# Nanobody mutations against a Pseudomonas Sel1 repeat protein

The target is a Sel1 repeat family protein from Pseudomonas, possibly a single domain of it. Its binding site is largely helical, with aromatic and aliphatic side chains set among basic ones.

Target sequence: MKFRTNSSSVTPSGSPAEAPKKRFSLRVAIWLLDNPRLGTNPSIKHVAGHLLKQPARQGVVLAQSRLGQLMCRDCGSKRDQRIGQALLRNAARAGDESAQQELNKIED

Starting nanobody: QVQLVETGGGLVQPGGSLRLSCTASGFTFSNYLMTWYRQAPGKQRELVAVIDHDGSSTNYTDSVRGRFTISRDNTKNMVYLQMNSLKPEDTAVYYCNVLPGNSWGQGTQVTVSS

In silico complex, binder last:
Amino acid sequence: MKFRTNSSSVTPSGSPAEAPKKRFSLRVAIWLLDNPRLGTNPSIKHVAGHLLKQPARQGVVLAQSRLGQLMCRDCGSKRDQRIGQALLRNAARAGDESAQQELNKIED
Amino acid sequence: QVQLVETGGGLVQPGGSLRLSCTASGFTFSNYLMTWYRQAPGKQRELVAVIDHDGSSTNYTDSVRGRFTISRDNTKNMVYLQMNSLKPEDTAVYYCNVLPGNSWGQGTQVTVSS
């Protein structure tokens, strides 16, 4: 077994001391999703979703909004849709307009 | 079995430059975003730079923007990090990886010291 992360106590770190790493990972995810060439690619969406999980778990509203949108739009499972909607509700409650707009589309 | 071999580290004075190289194998290199991470003593590994599949788009953490340049050569399965204007706070072990990735090479040590 290598010294490095395998089942990753590093990646899912929810510690506030990880704020700079969380912010860059969030910025990378947004950069990927907002790129008109890259953001429509399913593999890129998967990478972005991976990067958004930790910030979303830590309560970062933008991460909850964007991950919720990905899970509702691009995952076919009912479980992912329920998790995505919960993330969107949390973000909308915090004032995120994109999350509220997405919820309005789904709940119609 | 992703294999990543980092080279090019060393001891350099503040203001100096180094070019790191990463040789990748065990996967279709051109299908993946590539990254550089670094880990300073006692700290968590942090993402430093990202490059897209064909090298046309890049991004950097704020502390290295304007000083570091990531590039790739898909014909050689290599990714590079050109590090200019090095500072003592850049001292770390540097690692390349795919994004996302959970296999790590040995890394290459960069030490910036007077």

All structures and outcomes here are computed, and none comes from an assay. Numbering runs sequentially along each chain, without an antibody scheme. Every mutation is in the nanobody, and each candidate is compared with the baseline, the best design so far.

## L99Y

L99 in CDR3 packs against the target's V47. Replacing it with tyrosine gives a predicted loss. The candidate has no reliable pose, perhaps because a rigid, polar-tipped ring fits this aliphatic surface less well than leucine.

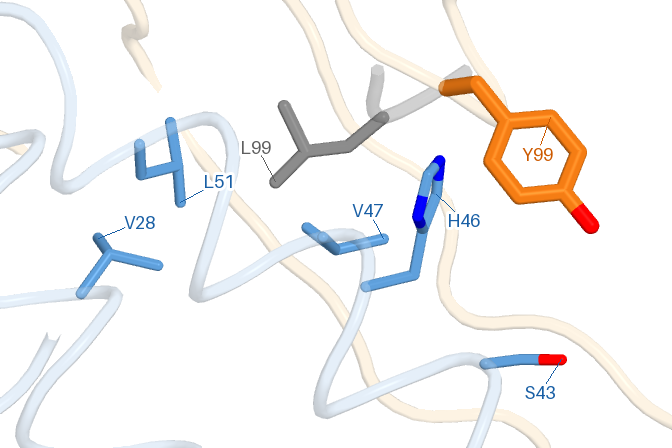
L99Y near target V28, V47 and L51, with the old side chain gray, the new one orange and target residues blue. Each close-up shows one of several predicted models, with close polar atoms joined by dashes; the discussion ignores those that don't recur across predictions.

## D54N

D54 in CDR2 forms a salt bridge with the target's R37. The change to asparagine is predicted to be deleterious, and the binding mode becomes uncertain. The amide keeps the shape but drops the charge, probably giving up the bridge with nothing in return.

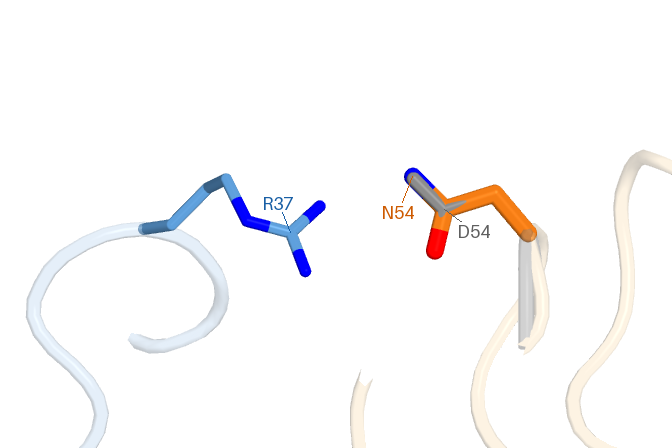
D54N beside target R37, overlaid on the baseline pose.

## L33V+N59S+P100E

L33 (CDR1), N59 (CDR2) and P100 (CDR3) rest on target L32, F24 and V47, respectively. Together the mutations bring a predicted loss, with no dependable placement. Shortening residues 33 and 59 may thin the packing, but this candidate cannot separate the effects.

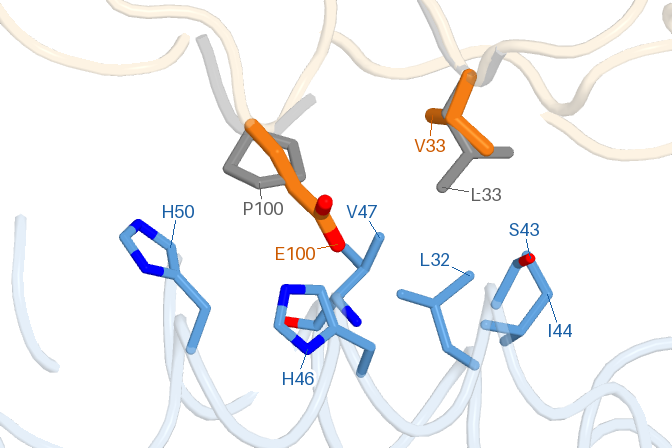
P100E and L33V near target L32, V47 and H50, laid onto the baseline pose.

## D52K+D54E+N102S

D52 and D54 in CDR2 both pair with target R37, while N102 in CDR3 grazes target T5. This set is predicted to be deleterious. No clear pose emerges; a lysine facing the arginine is a plausible cause, since it turns attraction into repulsion.

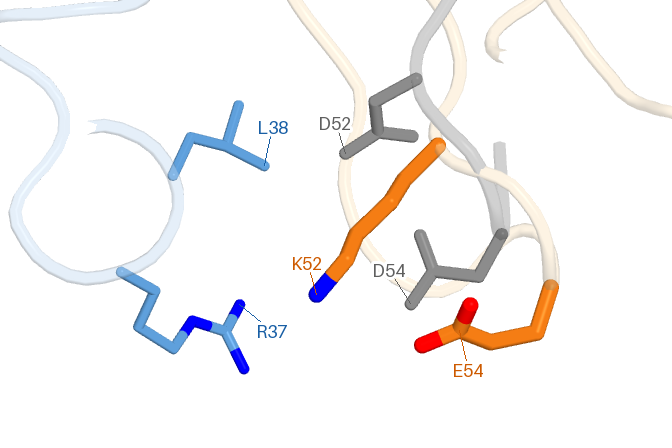
D52K and D54E with target R37 and L38.

## D52W+S56E

D52 is salt-bridged to target R37, which S56 in CDR2 only brushes. The result is a predicted loss, and the model cannot place the nanobody reliably. Tryptophan removes a charge and adds bulk, for which a glutamate at 56 may not compensate.

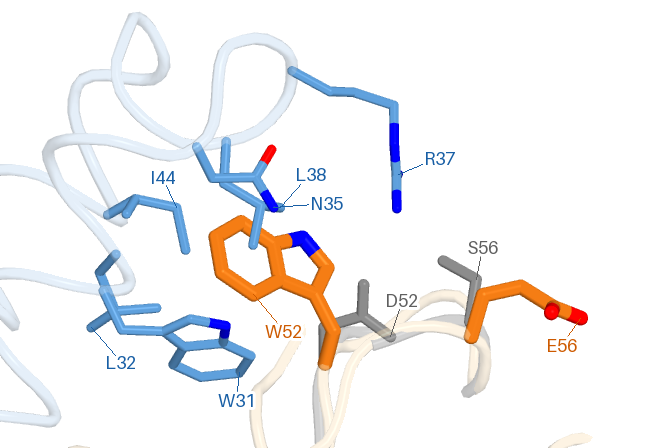
D52W and S56E near target W31 and R37, overlaid on the baseline pose.

## S57T

S57 in CDR2 lies against the target's W31. Threonine here is predicted to be deleterious and leaves the pose unresolved. Its extra methyl branches close to the backbone, where it might crowd the loop or the indole ring.

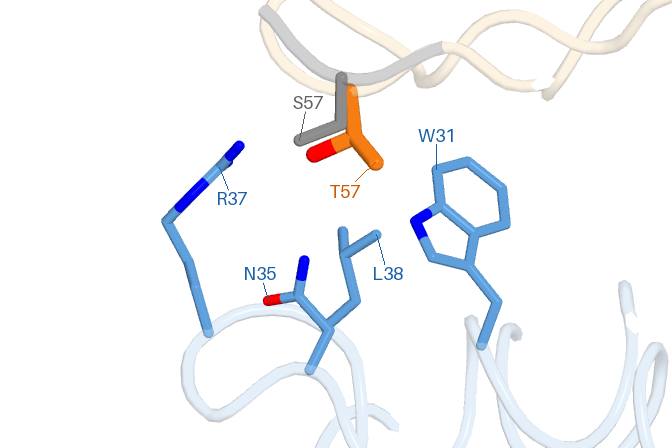
S57T near target W31 and N35, laid onto the baseline pose.

## P100E

P100 in CDR3 packs against target V47. On its own, glutamate yields a predicted gain and joins the baseline. E100 hydrogen-bonds to target H50 and packs on L51, so the longer side chain seems to supply both a polar tip and a useful nonpolar stem. This suggests that the earlier triple mutant suffers from L33V, N59S or the combination.

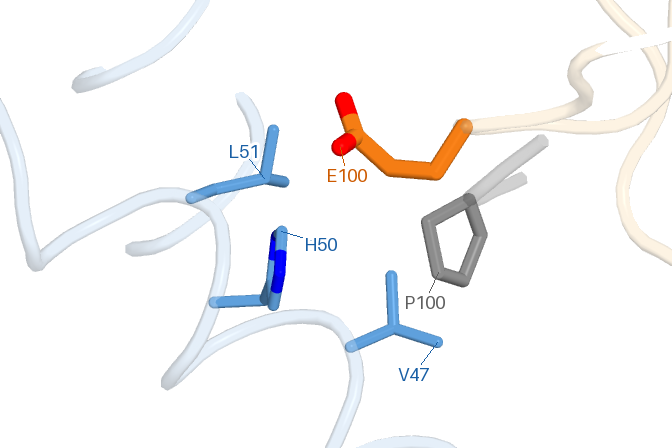
P100E with target V47, H50 and L51.

## S57I

S57 still sits against target W31 in the updated baseline. Isoleucine produces a large predicted loss, with no trustworthy pose. Like threonine, it is β-branched, which strengthens the suspicion that bulk near the backbone is unwelcome here.

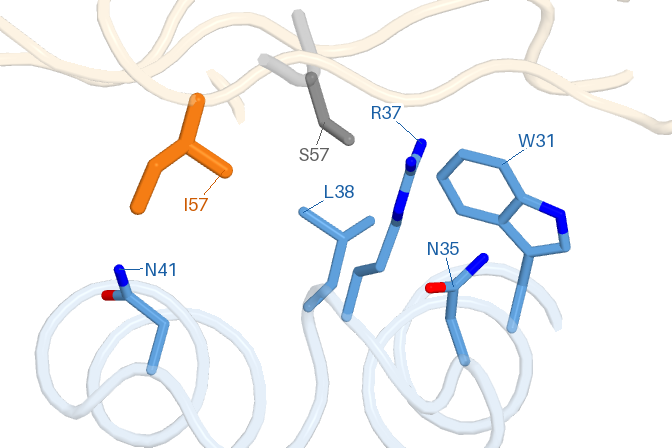
S57I near target W31, N35 and R37.

## T58W+N59K

In CDR2, T58 makes marginal contact with target W31, and N59 packs on F24 and W31. The pair is predicted to be beneficial, and both mutations are carried forward. W58 remains peripheral and K59 keeps the same aromatic partners, so the contacts do not explain the gain. Lysine's long chain and positive charge can suit aromatic rings, but neither mutation is tested alone.

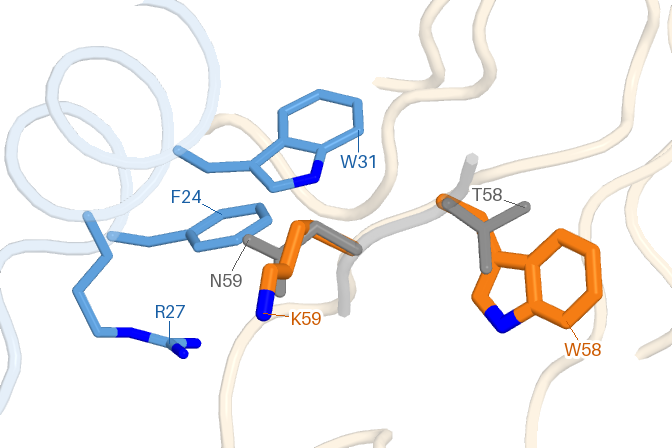
N59K and T58W with target F24, R27 and W31.

## S56I

S56 is at the fringe of the interface, just reaching target R37. Isoleucine is predicted to be neutral and is not kept. It reaches R37 just as faintly, so the added hydrophobic surface probably finds little to cover.

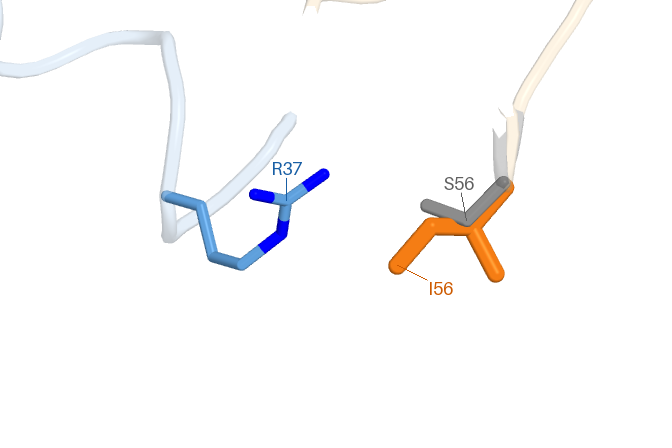
S56I beside target R37.

## L33P+K59N+N102D

L33 now packs on target W31, K59 lies against F24 and W31, and N102 has no steady partner. A large predicted loss follows, and the pose is no longer well defined. Proline could distort the backbone at 33, while asparagine undoes the lysine at 59; their shares of the loss are unknown.

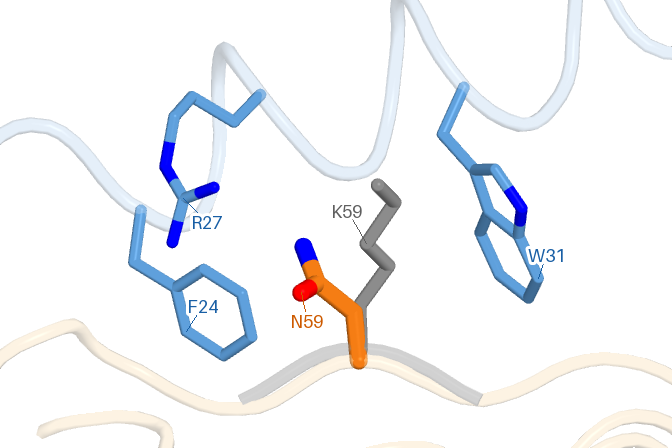
K59N near target F24, R27 and W31, overlaid on the baseline pose.

## H53D+S57E

H53 in CDR2 lightly touches target L38 and I44, and S57 now only skims W31. These mutations are predicted to be strongly deleterious, leaving no credible pose. With D52 and D54 already present, the loop may carry more negative charge than it can accommodate.

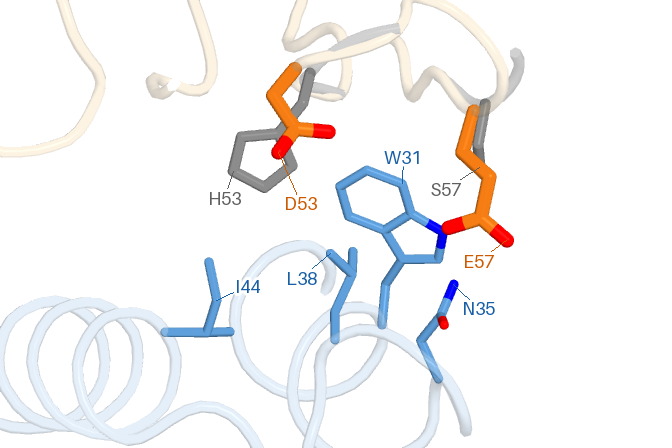
S57E and H53D near target W31, N35, L38 and I44, laid onto the baseline pose.

## L33K+D52N

L33 packs against target W31, while D52 has only slight contact with R37 in this baseline. The candidate shows a large predicted loss and cannot be placed with confidence. It puts a charge into a hydrophobic contact and removes an acid near the arginine, and either could be costly.

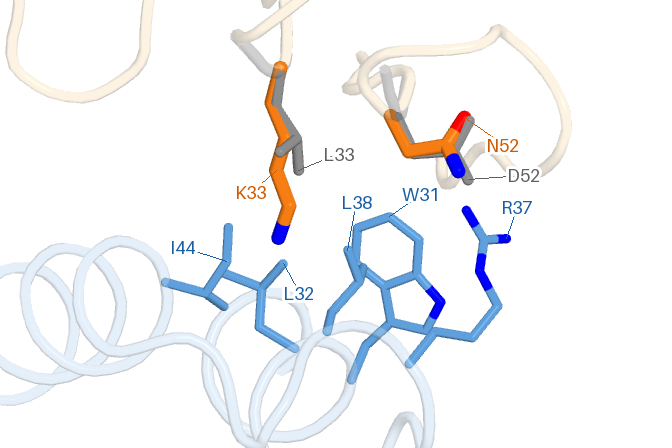
L33K and D52N near target W31, L32 and R37, overlaid on the baseline pose.

## S57L

S57 makes only glancing contact with target W31. Leucine is predicted to be neutral, so serine stays. L57 packs on W31, but the nanobody's L33 shifts from W31 to I44, which may cancel the benefit. Leucine branches farther out than threonine or isoleucine, consistent with the branching explanation, although the baselines differ.

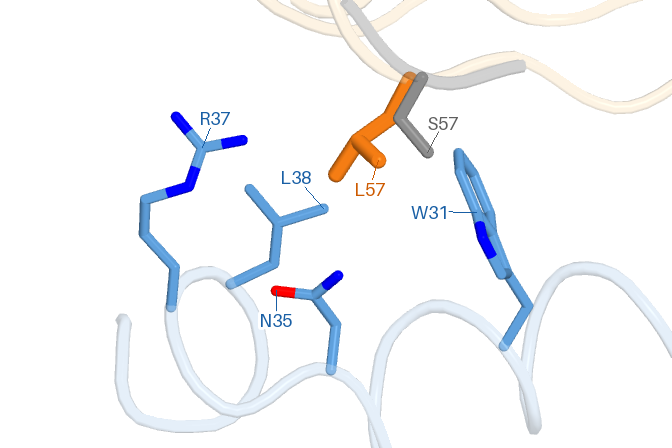
S57L with target W31, N35, R37 and L38.

## D52Q+S56D+K59Y

D52 and S56 both brush target R37, and K59 packs on F24 and W31. The combination causes a large predicted loss, with no settled binding mode. Moving the acid from 52 to 56 may misplace it, or tyrosine may fit poorly between the target's rings.

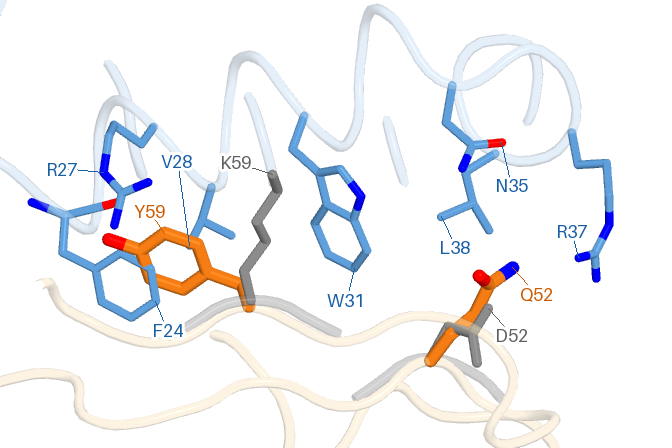
K59Y and D52Q near target F24, W31 and R37, laid onto the baseline pose.

## H53D+D54H+S57E

The CDR2 residues H53, D54 and S57 have only faint contacts, with target L38 and I44, R37, and W31, respectively. Changing all three gives a predicted gain and a new baseline. D53 forms a salt bridge with target R37, H54 packs against that arginine, and E57 hydrogen-bonds to W31 and N35. The nanobody's L33 also picks up target L38.

Only D54H distinguishes this candidate from H53D+S57E, so it is decisive in this background. It plausibly relieves the crowding of acids while D53 takes over the pairing with R37, a replacement that D54N lacks.

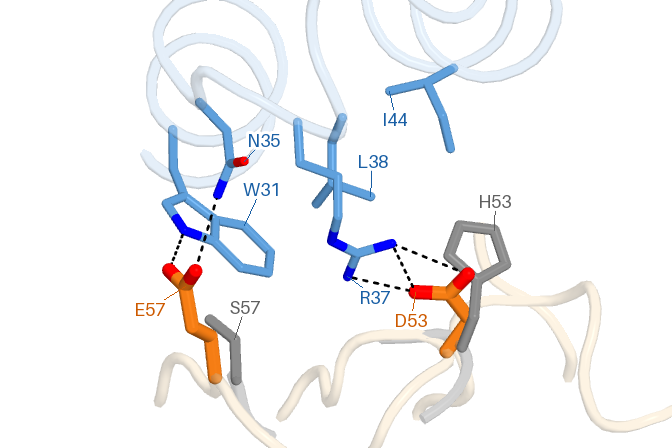
S57E and H53D with target W31, N35, R37, L38 and I44.

## The resulting design

The best design overall carries H53D+D54H+S57E+T58W+N59K+P100E. It shows a large predicted gain over the start, and its interface is modelled with confidence.

Final nanobody: QVQLVETGGGLVQPGGSLRLSCTASGFTFSNYLMTWYRQAPGKQRELVAVIDDHGSEWKYTDSVRGRFTISRDNTKNMVYLQMNSLKPEDTAVYYCNVLEGNSWGQGTQVTVSS

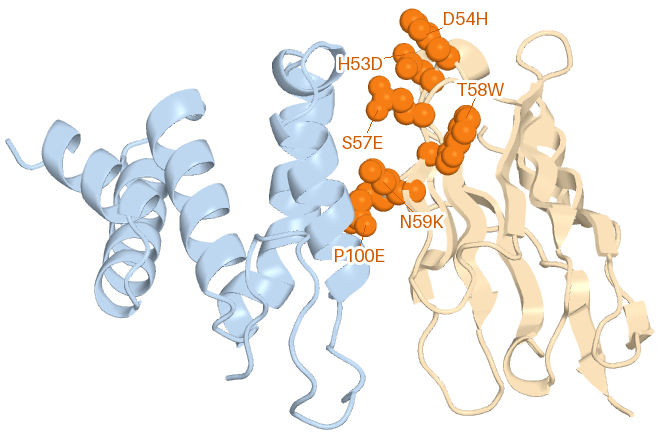
The whole final complex, with the target pale blue, the nanobody pale orange and side chains that differ from the start as orange spheres.

## What the target wants from a binder

The predictions favor nonpolar packing along the target's helices, bordered by well-placed polar groups. The nanobody's L33 and V50 cover target W31, along with L38 and V28, while L47 and T61 meet F24. K59, introduced together with W58, lies against both aromatic rings. In CDR3, the favored pair is leucine at 99 and glutamate at 100, which pack on target V47 and L51, with E100 also hydrogen-bonding to H50.

The target's arginines call for acids in specific places. Nanobody D52 and D53 pair with R37, supported by histidine at 54, and E57 bonds to nearby W31 and N35. Framework D62 and the backbone of Y60 engage target R27, though neither is varied here.

The predictions disfavor tyrosine at 99, β-branched residues at 57, removing the acid at 54 without a replacement, and having acids at 52, 53, 54 and 57 all at once. Every candidate that replaces L33 or D52 is a predicted loss, but always alongside other mutations, so keeping them is a cautious inference. Isoleucine at 56 and leucine at 57 offer no predicted advantage.